Client: A glutamate on one of the target's helices meets several binder side chains at once. The target is putative alcohol dehydrogenase transcription factor Myb/SANT-like-containing protein 1 from Pleocyemata, possibly just one domain: MSVPPSATDQGNVHWSREETMVLIELYRQHPCLWNVKVDMYRDRDKRAAALRQITEDMNRSGTTVTTSDVKRKIESLRNQHRRELRKMQK

My starting nanobody, numbered sequentially rather than by an antibody scheme, is: QVQLVETGGGLVQPGGSLRLSCTASGFTFSSYYMTWYRQAPGKQRELVAVINHKPTVTNYTDSVRGRFTISRDNTKNMVYLQMNSLKPEDTAVYYCNVKKSKSWGQGTQVTVSS

Predicted starting complex, target first:
Amino acid sequence: MSVPPSATDQGNVHWSREETMVLIELYRQHPCLWNVKVDMYRDRDKRAAALRQITEDMNRSGTTVTTSDVKRKIESLRNQHRRELRKMQK
Amino acid sequence: QVQLVETGGGLVQPGGSLRLSCTASGFTFSSYYMTWYRQAPGKQRELVAVINHKPTVTNYTDSVRGRFTISRDNTKNMVYLQMNSLKPEDTAVYYCNVKKSKSWGQGTQVTVSS
Repeated sequence: MSVPPSATDQGNVHWSREETMVLIELYRQHPCLWNVKVDMYRDRDKRAAALRQITEDMNRSGTTVTTSDVKRKIESLRNQHRRELRKMQK
Repeated sequence: QVQLVETGGGLVQPGGSLRLSCTASGFTFSSYYMTWYRQAPGKQRELVAVINHKPTVTNYTDSVRGRFTISRDNTKNMVYLQMNSLKPEDTAVYYCNVKKSKSWGQGTQVTVSS
């Protein structure tokens, strides 16, 4: 079993620049996913609902992604580009 | 067949305003996000703004944020770009597009000079 290449992920959806910009703004509109000061931050059901809504809005735009794909992309953006995600929090 | 027609460009002084329009046909417009791009001479085409289908989402490249506003009218199959506080570096041909389109329209020229 070889280690998969880091740029290749089973089920890895290609995210265009346009789709990434839409995702970033959708994420910003759901503070329960990132703002520790909102009451909903630790509410698992509200966070899950937000991710489902983001996934639906992405798919209505001609993109085929799952909620897992959305979670993975958000985490990638947070880990690799922290400063960009902090801009979205404002 | 997807068709996209951009209008509204022109010559303006720095600080001026223009409103671009894009008429779209050949697809279910209200189901897709729409995007404005621009291409200055000698440069690659760059994304300017995006708007989702509802619309509830807009986003912008940093160089235009706060100056440009993207909007759409799903009853008329149109997307708009209101451009305020124009700068010489905004000079470009502007294009609208949608993911399923395989070609670009003619674009509309915006020229900002004194």

Consultant: That glutamate is target E18, touched by binder Y33, T35, Y37 and L47. All structures and binding effects here are computed, not measured.

Client: Round one is N52G/H53Y in CDR2. Binder N52 grazes target S61, and H53 rests against target R60. Does the modelled complex tighten or loosen?

Consultant: It tightens, making this the parent sequence. G52 has no steady contact, while Y53 lies against target D57 and R60 and hydrogen-bonds to D57. The longer ring and its hydroxyl plausibly suit that charged pair, though glycine could also help the loop adjust.

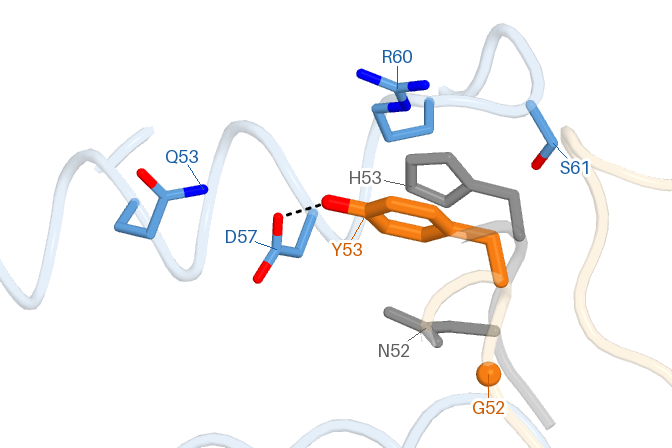
N52G/H53Y beside target D57, R60 and S61, with old side chains gray, new ones orange and target residues blue. In every panel, a dashed line is a polar contact in that particular model; some don't hold up in repeat predictions, and the text doesn't count them.

Client: Next, Y32F/Y33D/V50Y/Y53H. In CDR1, Y32 touches target S61 and Y33 target V22; in CDR2, V50 meets target M21 and V22, and Y53 target D57 and R60. Which is predicted to bind more tightly, variant or parent?

Consultant: The parent, by far. The variant has no reliable placement. Aspartate near an acidic helix and a bulky ring at 50 are both suspects.

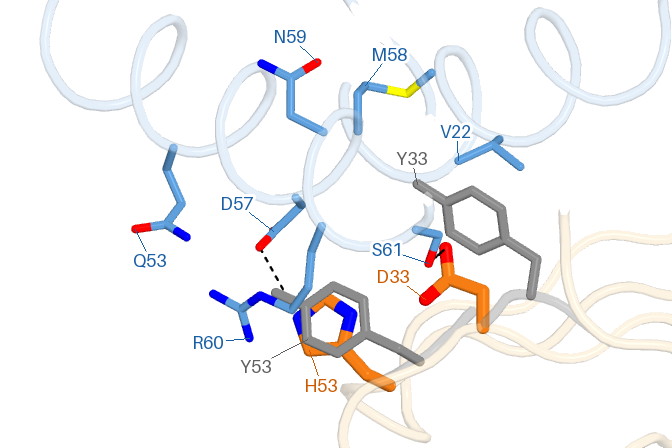
Y33D and Y53H near target V22, D57, R60 and S61.

Client: In CDR2, T58 brushes target E25, while N59 touches target M21 and hydrogen-bonds to its backbone. Is T58Y/N59Y predicted to be stronger or weaker?

Consultant: Much weaker, with no trustworthy pose. Tyrosine probably cannot reproduce asparagine's short reach to that backbone, although either replacement could contribute.

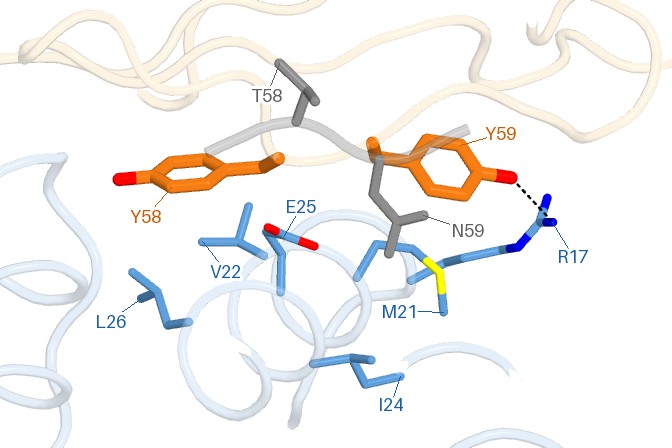
T58Y/N59Y beside target M21 and E25.

Client: Evaluate S31N/Y33N/V50I/T56A. CDR1's S31 skims target R60 and S61, Y33 and V50 share target V22, and the backbone of CDR2's T56 bonds to target Q29.

Consultant: A worse predicted binder. A56 keeps the backbone bond and I50 meets target E18 and V22, but N33 makes only glancing contact and N31 nothing steady. Binder Y53 loses its bond to target D57, which may account for part of the loss.

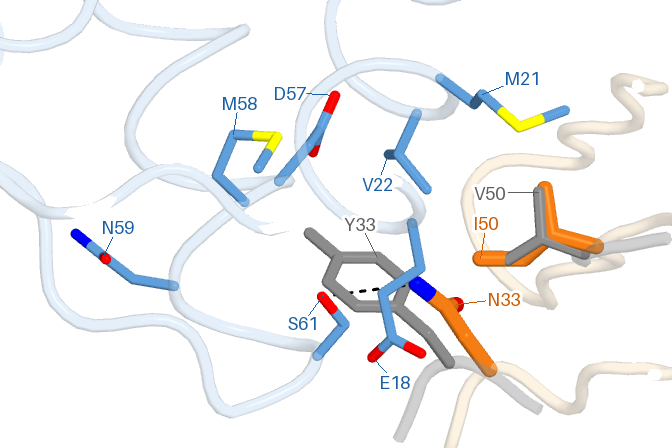
Y33N and V50I near target E18, V22 and S61.

Client: CDR2's V57 sits against target E25 and L26. Say we introduce V57I: gain, loss or no real change?

Consultant: No real predicted change, so the parent stays. Isoleucine touches the same residues, and its extra carbon apparently adds little.

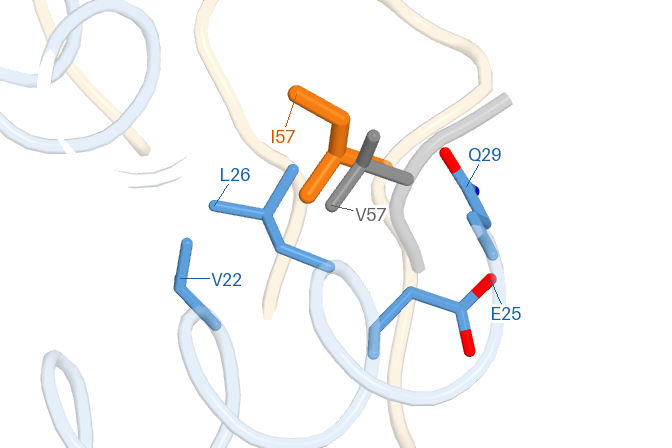
V57I beside target E25 and L26.

Client: Would V50L/K54E/T56S/K99S strengthen the grip? V50 touches target M21 and V22, and T56 bonds to target Q29. CDR2's K54 and CDR3's K99 form salt bridges with target D57 and E19, respectively.

Consultant: No, the predicted grip is far weaker, with no dependable pose. Removing both positive charges and putting glutamate near target D57 probably hurts, though no replacement is isolated.

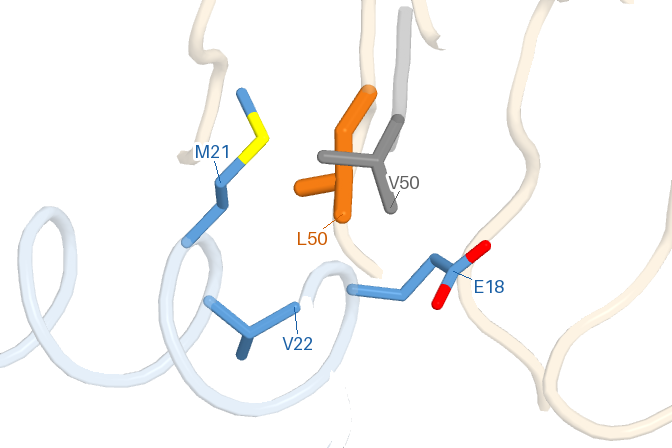
V50L beside target E18, M21 and V22.

Client: Does K99H alone, at the lysine paired with target E19, tighten or loosen the modelled complex?

Consultant: Neither, and the parent keeps lysine. H99 touches and hydrogen-bonds to target E19, suggesting that a polar partner can substitute for the salt bridge.

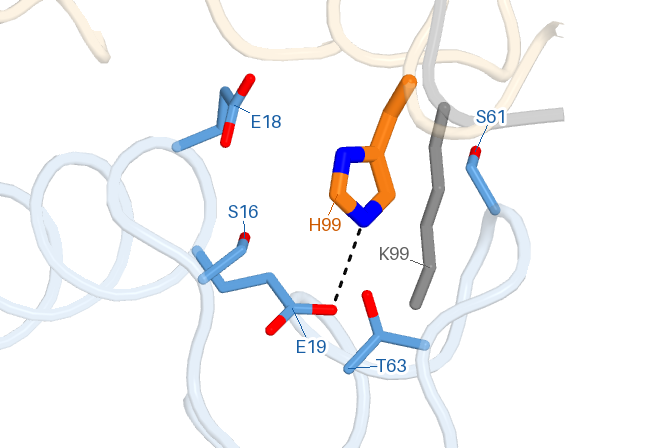
K99H near target E18 and E19.

Client: Now M34K/T56S/V57I/S101N. CDR1's M34 and CDR3's S101 have no steady contacts; T56 bonds to target Q29, and V57 touches target E25 and L26. Does the variant or the parent bind more tightly?

Consultant: The variant, in the prediction, and it becomes the parent sequence. S56 keeps the backbone bond, I57 touches target L26, and K34 and N101 make no steady contact. Binder Y33 and Y53 gain backbone hydrogen bonds with target S61, while K54 loses its salt bridge. The binder may be seated better, but no single replacement earns the credit.

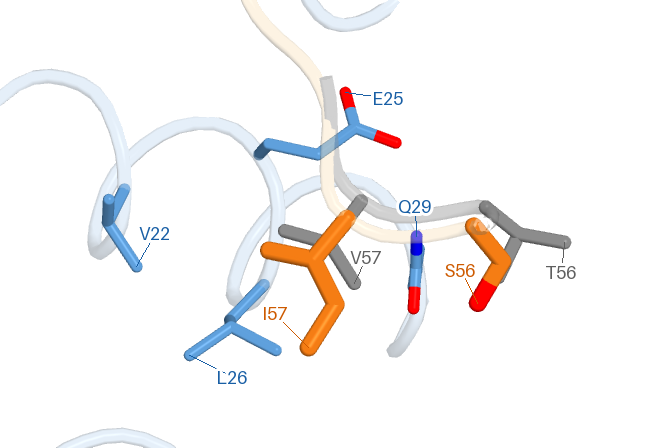
T56S and V57I near target E25, L26 and Q29.

Client: Y33 now lies against target E18, E19 and S61, with a backbone-to-backbone bond to S61. Is Y33S stronger or weaker?

Consultant: Stronger, as modelled, giving a new parent sequence. S33 keeps the backbone bond and hydrogen-bonds to target E18. Binder K99 gains a salt bridge to E18, while framework Y37 loses its bond there. Removing the ring probably lets these polar groups gather around the glutamate.

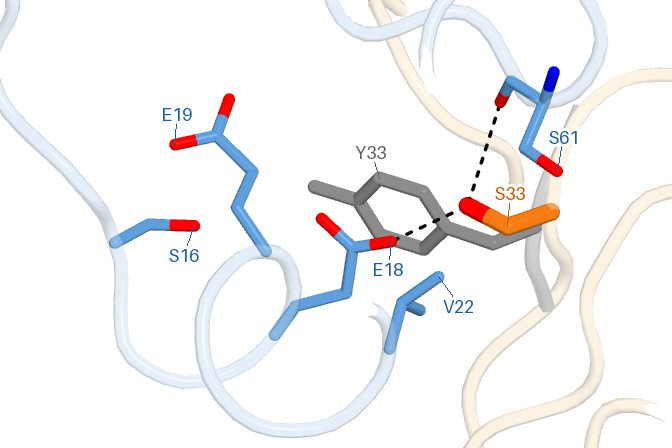
Y33S beside target E18, E19 and S61.

Client: Evaluate V50T/T58N. V50 now rests on target E18 and V22, and T58 grazes target E25.

Consultant: A far worse predicted binder, with no credible pose. Threonine resembles valine in shape, so a hydroxyl against nonpolar target V22 may be the cost, though T58N could matter too.

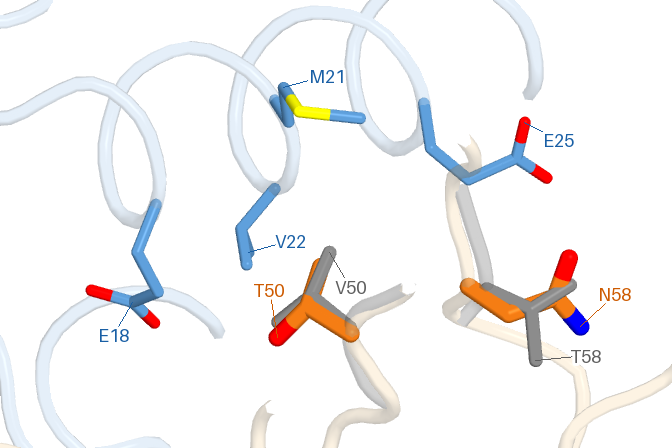
V50T/T58N laid onto the parent's pose, near target E18, V22 and E25.

Client: Say we make Y53L/S56I/T58M/N59L. Y53 bonds to target D57, R60 and S61, S56 to target Q29, and N59 to target M21; T58 skims target E25. Gain or loss?

Consultant: A large predicted loss, and the placement is uncertain. These nonpolar side chains cannot form hydrogen bonds, which likely matters at 53 and 59.

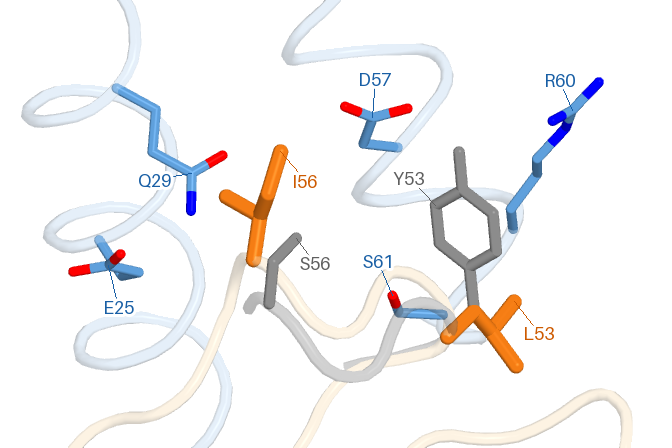
Y53L and S56I laid onto the parent's pose, near target Q29, D57 and R60.

Client: Would N59L by itself strengthen binding? The asparagine touches target M21 and bonds to its backbone.

Consultant: No, predicted binding weakens greatly, leaving no convincing pose. Leucine is similar in size but lacks the amide, so that hydrogen bond looks important.

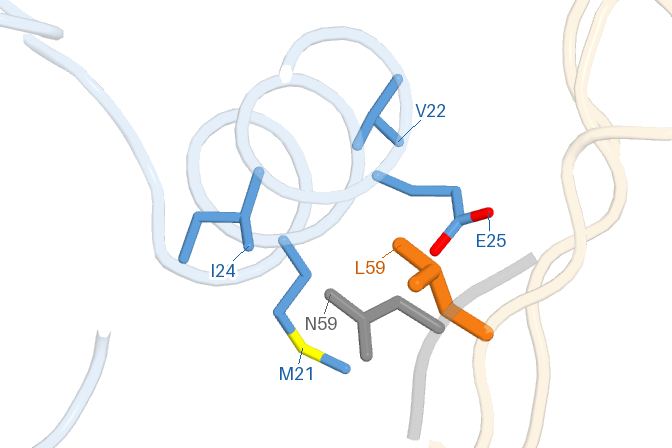
N59L beside target M21.

Client: I57 leans on target L26. Does I57A tighten or loosen the modelled complex?

Consultant: Neither, so isoleucine stays. A57 still reaches target L26. Bonds shift elsewhere: binder Y37 replaces S33 at target E18, S31 gains one to target R60, and Y53 releases target D57. Position 57 seems not to need bulk.

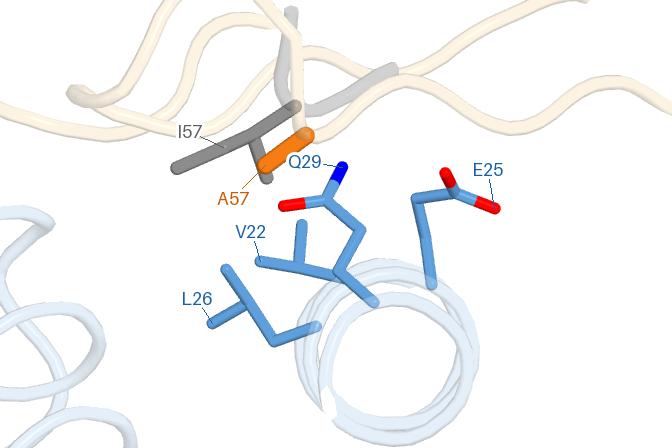
I57A near target L26.

Client: S56 bonds to target Q29 through its backbone. Which binds more tightly, S56L or the parent?

Consultant: The parent, by a wide predicted margin. L56 has no steady contact, and binder Y53 loses hold of target D57. Threonine, alanine and serine all keep the backbone bond, so leucine's bulk may displace the loop.

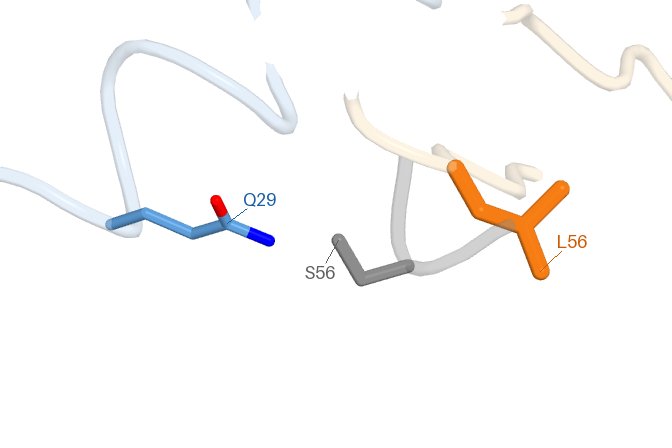
S56L near target Q29.

Client: Is S33Y/V50L/Y53K/K100S stronger or weaker? S33 bonds to target E18 and S61, V50 touches target E18 and V22, and Y53 engages target D57, R60 and S61. CDR3's K100 brushes target G62 and T64.

Consultant: Predicted to be far weaker, without a reliable pose. It undoes the favorable serine and puts lysine near positively charged target R60, though each replacement's share is unknown.

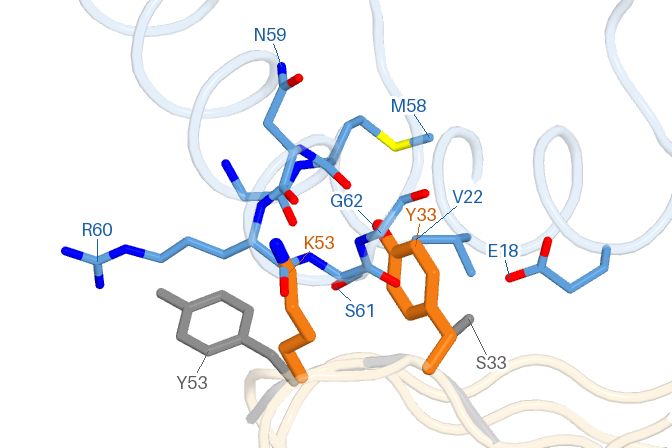
S33Y and Y53K laid onto the parent's pose, near target E18, D57, R60 and S61.

Client: Evaluate T35Y/Y53L/I57L/T58S. CDR1's T35 grazes target E18, Y53 holds target D57, R60 and S61, I57 touches target L26, and T58 skims target E25.

Consultant: A much worse predicted binder, with no settled placement. Losing the tyrosine at 53 or crowding target E18 could explain it.

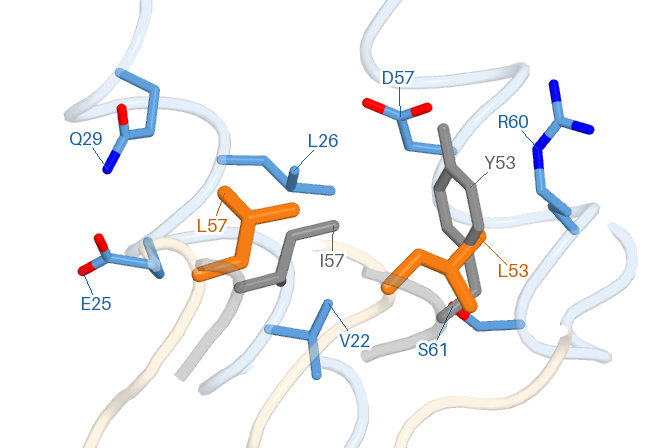
Y53L and I57L near target L26, D57 and R60.

Client: Which design is best overall?

Consultant: The round nine parent, carrying Y33S/M34K/N52G/H53Y/T56S/V57I/S101N. It is predicted to bind far better than the start, with a confidently modelled interface: QVQLVETGGGLVQPGGSLRLSCTASGFTFSSYSKTWYRQAPGKQRELVAVIGYKPSITNYTDSVRGRFTISRDNTKNMVYLQMNSLKPEDTAVYYCNVKKNKSWGQGTQVTVSS

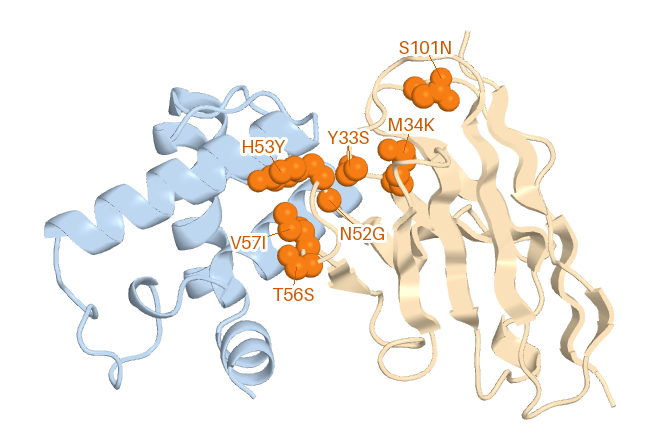
The final complex, with the target pale blue, the binder pale orange and side chains that differ from the start as orange spheres.

Client: What does this target want from a binder?

Consultant: The predictions favor polar partners for target E18 and E19: a small serine at binder 33, and lysine at 99, where histidine is comparable in an earlier parent. They favor asparagine at 59 for the backbone of target M21, and a small residue at 56 to preserve the bond to target Q29. Binder Y32 covers target S61 and G62, framework L47 lies along target R17, E18 and M21, and position 57 accepts alanine, valine or isoleucine.

Tyrosine at 53, spanning target D57 and R60, and valine at 50, against target V22, also look worth keeping, though they are only ever changed alongside other replacements. The clearest things to avoid are leucine at 56 or 59 and, more tentatively, new acidic residues facing the target's own.